A binder for this site on bacterial 7,8-dihydroneopterin aldolase faced a mixed surface, where exposed leucine, proline and aromatic side chains lay among glutamates, glutamines and lysines. It had to cover the nonpolar parts without stranding polar groups away from water. The starting binder was a nanobody. All structures were computed, and every effect on binding was a prediction drawn from the modelled interface, with nothing measured.

Target sequence: MDKILMKGMQFYGYHGVLQEEQILGQPFIIDIELYLPLSGAGINDSIDQTVHYGMVYEDVKAIVETRRFDLIEALAETIATEVLLNYPIVEEIKVQIQKPQAPVKGIFSYMGVEITRKR

Starting nanobody: QVQLQESGGGLVQPGGSLRLSCAASGRTDDALYMSWFRQAPGKEREFVAVAVWGGRFTFYADSVQGRFTVSRDDAKNTVYLQMNSLKPEDTAVYYCAILGWESADKLRAYWGQGTQVTVSS

Numbering runs sequentially along each chain, without an antibody scheme. Residues belong to the nanobody unless marked as the target's. Each round began from the baseline, the best design up to then.

Round 1 combined F59N in CDR2 with L107R in CDR3. F59 had rested on target Q10, F11 and Y12, and L107 on target P103. The pair was expected to weaken binding greatly, and was dropped. No reliable pose emerged. Both replacements put polar groups where nonpolar packing had been, but their effects could not be separated.

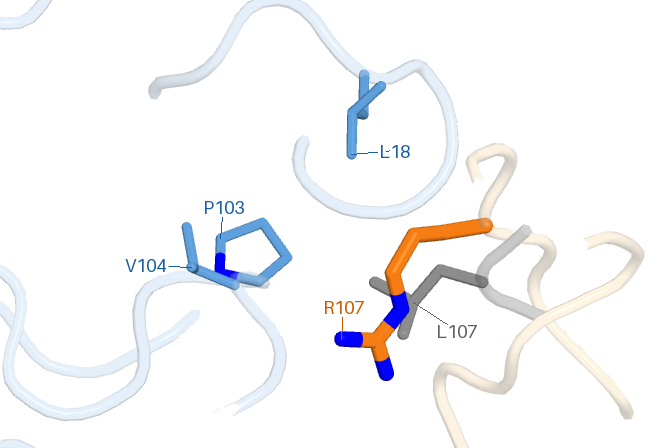
L107R near target L18, P103 and V104, with the old side chain gray, the new one orange and target residues blue. Here and below, any dashes link polar atoms that lie close in one sampled model; the description keeps to bonds found in a majority of the models.

For round 2, consider Y33R in CDR1 and A97L in CDR3, where Y33 had lain against target Q101 and A97 had grazed target L24. Predicted affinity was neither raised nor lowered, so the baseline stayed. R33 hydrogen-bonded to target Q101 and the G25 backbone, and L97 reached target L24, while V50 left target Y12. Gains and losses may have cancelled.

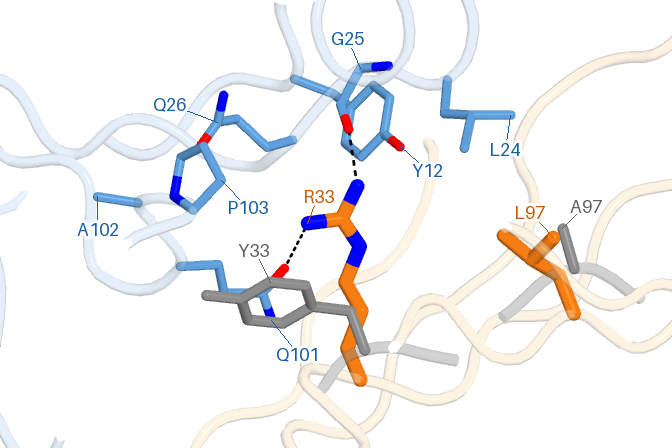
Y33R and A97L beside target L24, G25 and Q101.

Round 3 made S35Y in CDR1, whose serine had only brushed target Y12. The predicted effect was a large improvement, and this became the baseline. Y35 lay against target L24 and hydrogen-bonded to the target G25 backbone, while Y33 gained target P27. The ring probably filled space that serine had left empty.

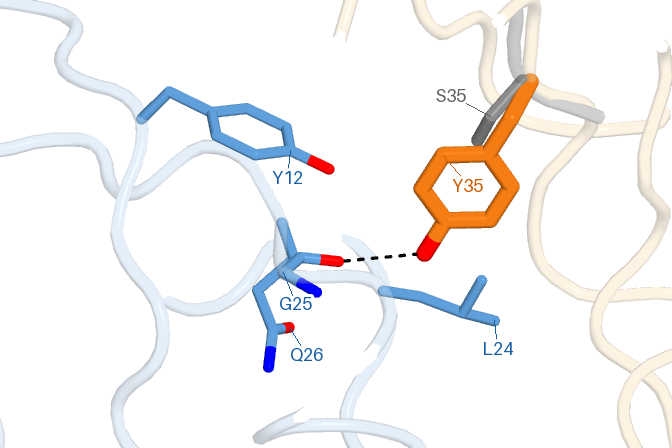
S35Y among target Y12, L24, G25 and Q26.

Round 4 brought F57V, F59L and W101A. F57 had covered target Q10, P27, I29 and P100; F59, target Q10 to Y12 and P27; and W101, target P103 to K105. Computed scoring placed the variant level with the baseline, which was retained. L59 kept the same partners, but V57 and A101 touched little or nothing. New contacts from Y33, Y35 and V52 perhaps compensated.

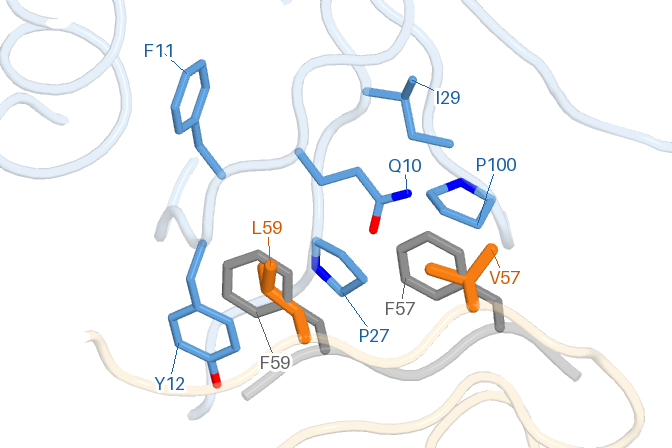
F59L and F57V beside target Q10, F11, Y12 and P27.

Round 5 tried V52Y in CDR2, where valine had touched target Q101. Here the computational call was that binding went down, and the replacement was discarded. Y52 found no stable partner, Y33 lost target Q26 and P27, and Y35 lost its hydrogen bond. The new ring may have crowded Y33.

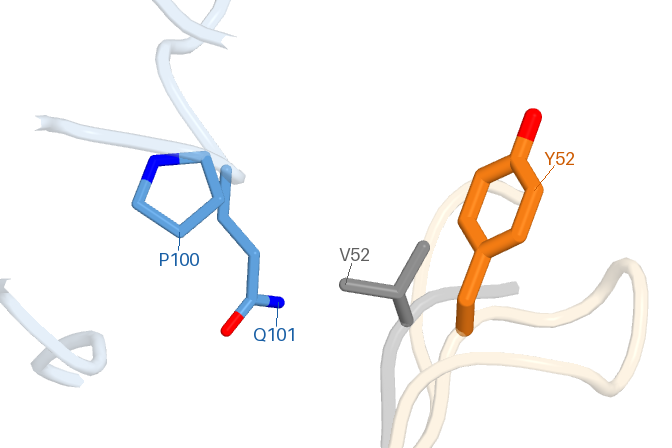
V52Y near target P100 and Q101.

Round 6 paired Y33K with V50N in CDR2. Y33 had engaged target Q26, P27 and Q101, and V50 had touched target P27. In the model, the variant seemed to bind less strongly than the baseline, and it was set aside. Both new residues hydrogen-bonded to target Q101 but neither covered target P27, suggesting a poor trade of packing for polar contacts.

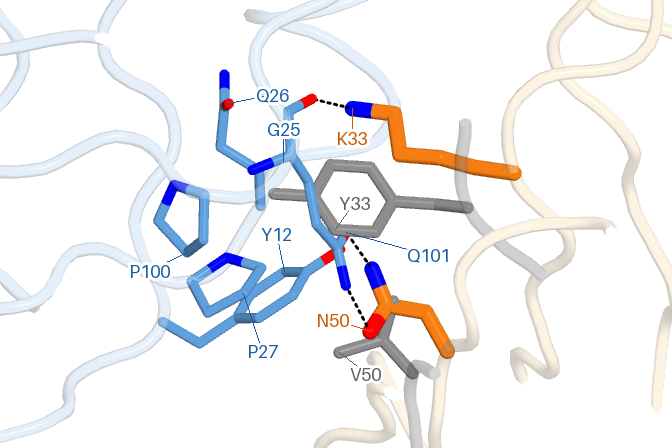
Y33K and V50N around target Q26, P27 and Q101.

Round 7 joined Y33A, V52Y and, in CDR3, A109I. Y33 had met target Q26, P27 and Q101; V52, target Q101; and A109, target L24. The trio was expected to improve binding and became the baseline. A33 made no steady contact and Y35 lost its hydrogen bond, but Y52 settled on target P27 and Q101, and I109 spanned target E20, I23 and L24. Shrinking residue 33 plausibly made the room that Y52 had lacked in round 5, although no single replacement could take the credit.

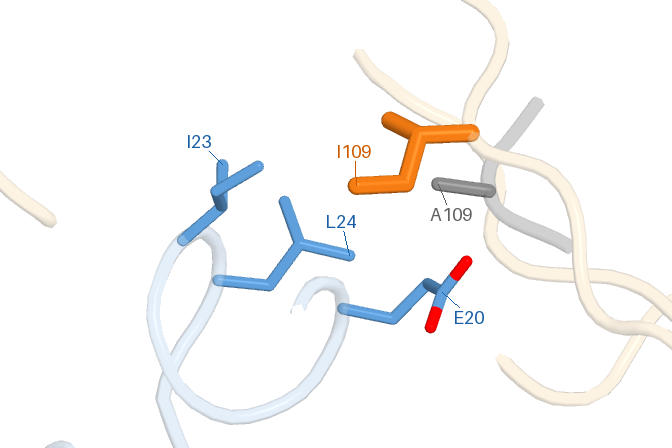
A109I against target E20, I23 and L24.

For round 8, consider I109L, at the isoleucine spanning target E20, I23 and L24. Predicted affinity was sharply lowered, so isoleucine stayed. Leucine held only target L24, and L107 lost target P103. Because these side chains are isomers, shape was the likely cause: isoleucine branches nearer the backbone, which apparently suited this helix.

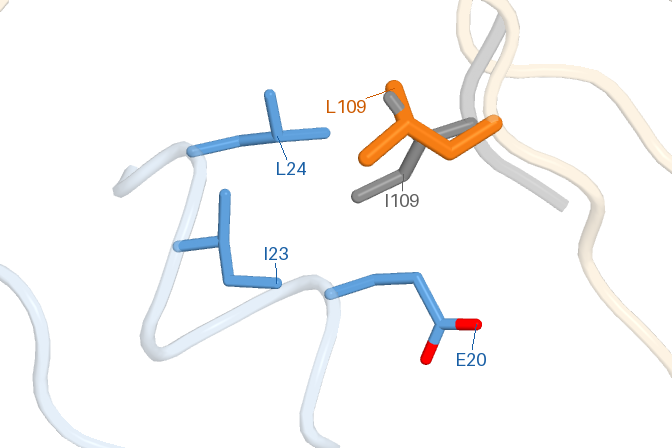
I109L against target E20, I23 and L24.

Round 9 introduced Y52Q, L107Y and I109M. Y52 had covered target P27 and Q101; L107, target E20 and P103; and I109, target E20, I23 and L24. The computed effect was a large reduction, and none was kept. Q52 bonded to the target P100 backbone and Y107 added target L18, but M109 held only target L24. The pose shifted and Y35 and F37 left target L24, a loss that probably outweighed the additions.

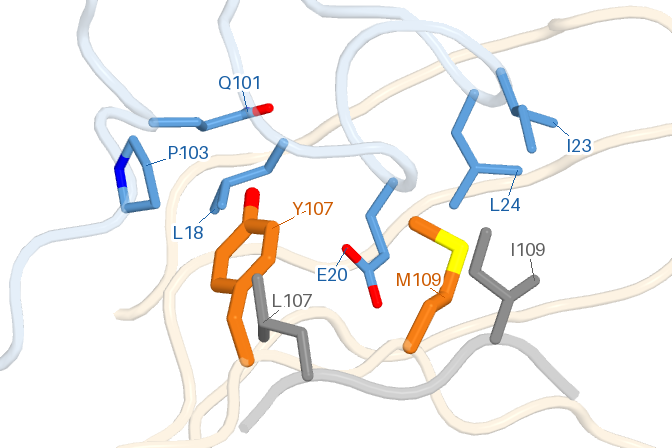
L107Y and I109M near target L18, E20, I23, L24 and P103.

Round 10 tested Y35S, removing the ring that lay on target L24. Computed scoring put it far below the baseline, so tyrosine remained. Serine made no lasting contact. Y35 had already lost its hydrogen bond in this baseline, so its value probably came mainly from packing.

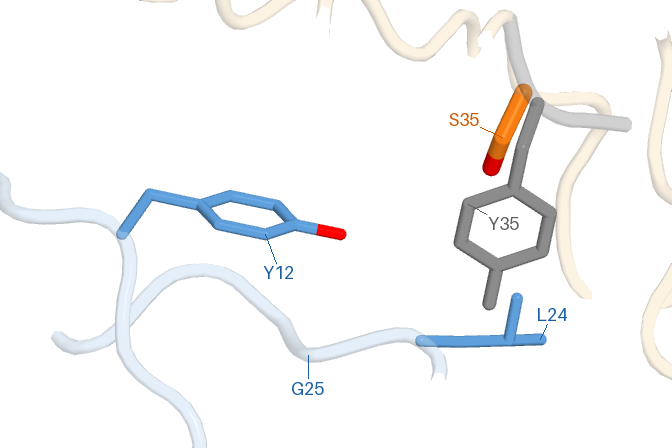
Y35S near target Y12, L24 and G25.

Round 11 combined Y52M, at the contact with target P27 and Q101, and L107H, at the contact with target E20 and P103. The call from the model was that binding fell, leaving the baseline unchanged. H107 kept both partners, but M52 lost target P27 and W101 lost target P103. Poorer coverage of these prolines may have contributed.

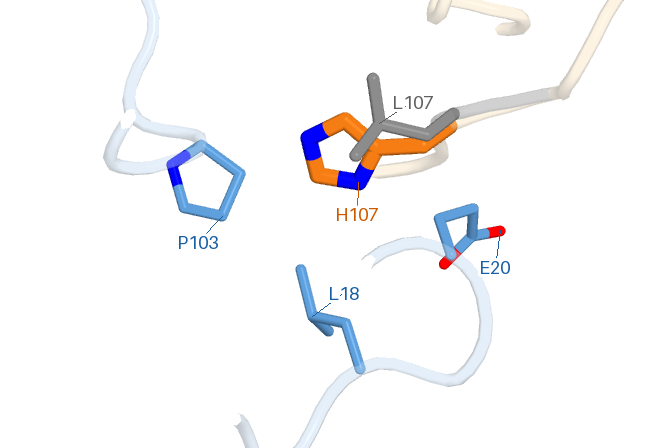
L107H beside target L18, E20 and P103.

Round 12 made L32M in CDR1, Y35N, and L99W in CDR3. L32 had skimmed target P103, Y35 had covered target L24, and L99 had touched target E20 and L24. The variant seemed, by prediction, to bind far less strongly, and was dropped. M32 had no steady partner and W99 lost target E20. N35 still touched target L24 and bonded to target Y12, yet a small amide was probably a poor substitute for the ring.

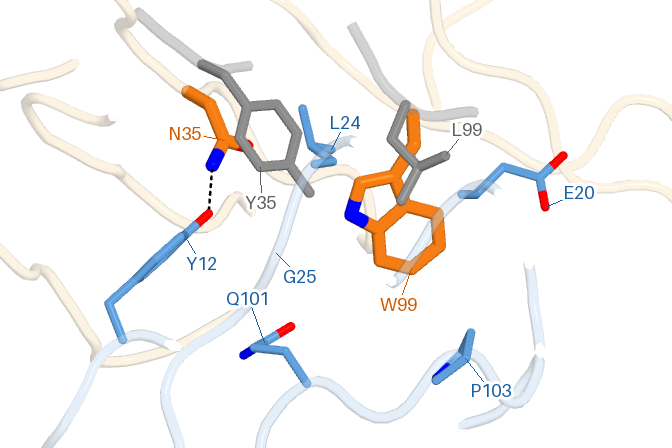
L99W and Y35N around target Y12, E20 and L24.

Round 13 tried L107Y and I109F, whose predecessors together had covered target E20, I23, L24 and P103. They were expected to weaken binding greatly and were not kept. Y107 bonded to the target Q101 backbone, but F109 held only target L24, and in the shifted pose Y35 and L99 left that leucine. The rings were perhaps too bulky here.

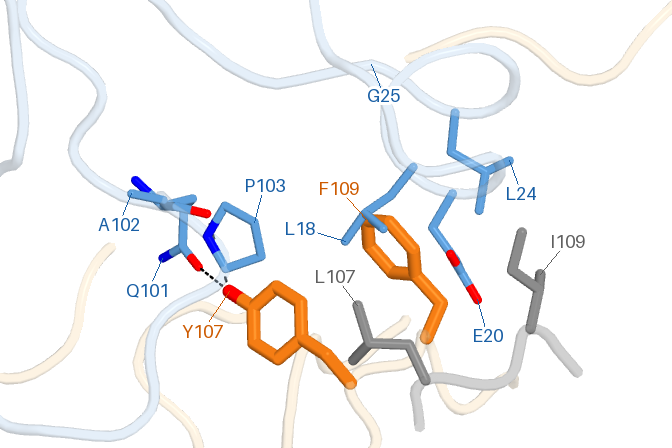
L107Y and I109F near target E20, L24, Q101 and P103.

For round 14, consider Y52K, replacing the ring on target P27 and Q101. Modelled affinity was essentially unchanged, and the baseline held. K52 hydrogen-bonded to the backbone of target P100, F108 and S109, while V50 took over target P27. These contacts apparently made up for the ring.

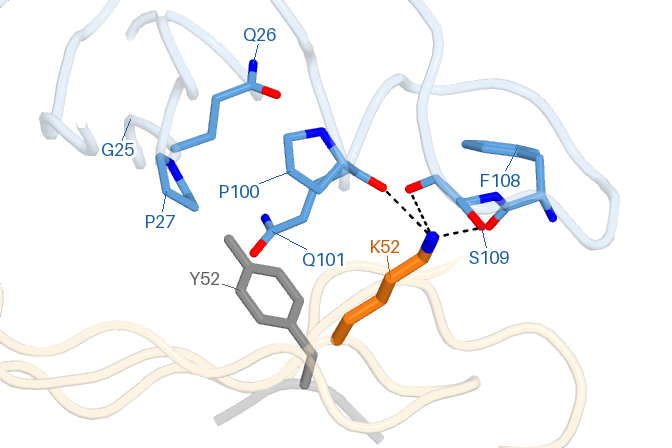
Y52K near target P27, P100, F108 and S109.

Round 15 paired L32Y with G55D in CDR2. L32 had only grazed target P103, and G55 had no steady partner. The predicted effect was an improvement, and both entered the baseline. Y32 hydrogen-bonded to the backbone of target Q101 and A102, and D55 to target Q101. Either or both may have helped by adding polar contacts without sacrificing established packing.

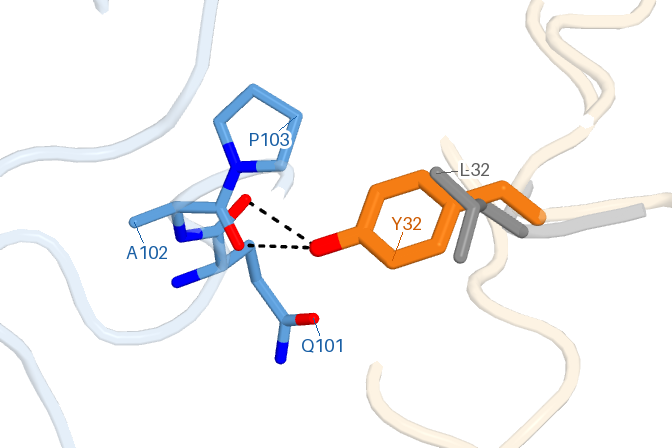
L32Y beside target Q101, A102 and P103.

Round 16 made W53F at a CDR2 position with no steady target contact. Computed scoring left it level with the baseline, and it was not adopted. Phenylalanine also stayed clear of the target, which probably explained the indifference.

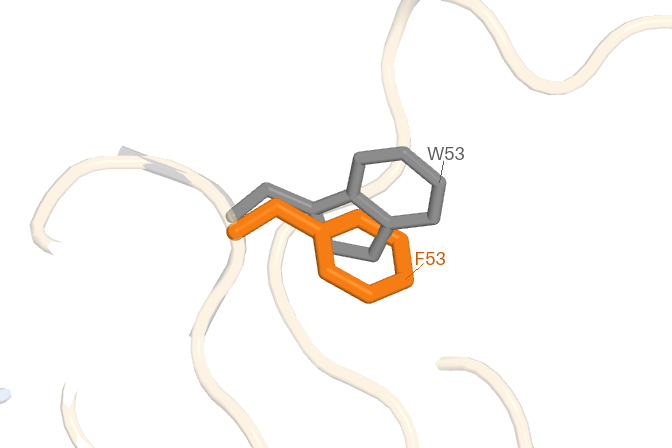
W53F, with no target residue close enough to draw.

Round 17 combined G54A in CDR2 with S103T and K106R in CDR3, all at positions lacking steady target contact. The computational call was flat binding, so the baseline stood. The new residues were likewise out of contact, leaving these conservative replacements little to influence.

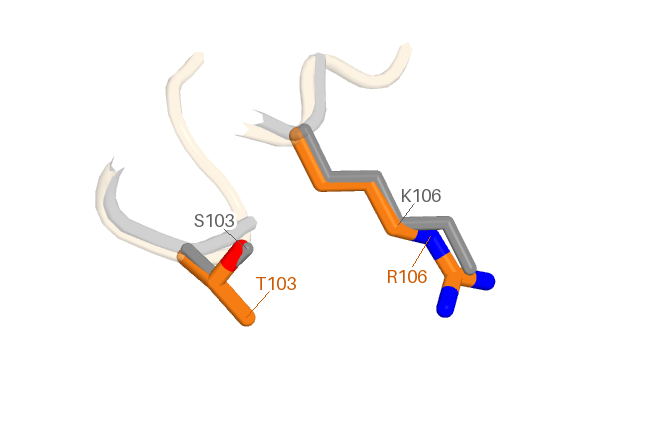
S103T and K106R, with no target residue close enough to draw.

The best design overall came from round 15 and carried L32Y, Y33A, S35Y, V52Y, G55D and A109I. It had a confidently modelled interface and was predicted to bind far better than the start.

Final nanobody: QVQLQESGGGLVQPGGSLRLSCAASGRTDDAYAMYWFRQAPGKEREFVAVAYWGDRFTFYADSVQGRFTVSRDDAKNTVYLQMNSLKPEDTAVYYCAILGWESADKLRIYWGQGTQVTVSS

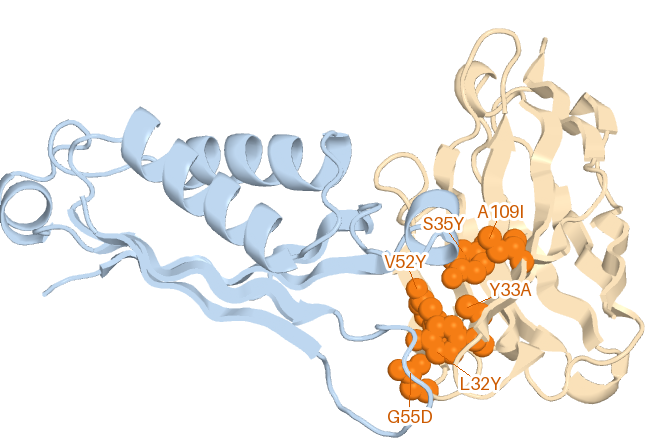
The final complex, with the target pale blue, the binder pale orange and the changed side chains as orange spheres.

The predictions favored, above all, close nonpolar packing around target L24. That meant tyrosine at binder position 35 and isoleucine at 109, the latter also reaching target E20 and I23, supported by F37, L99 and W111. F47 and F59 covered target Y12, and L107 and W101 covered target P103, though a variant with leucine at 59 and alanine at 101 held level. Around target Q101, the predictions favored tyrosine or lysine at 52 beside a small residue 33, with hydrogen-bonding side chains at 32 and 55. They disfavored small polar residues at 35, leucine at 109, and adjacent tyrosines at 33 and 52. Combinations that put methionine or phenylalanine at 109, or replaced L107, also fared poorly. New hydrogen bonds looked most useful where the packing on target L24 and the nearby prolines stayed intact.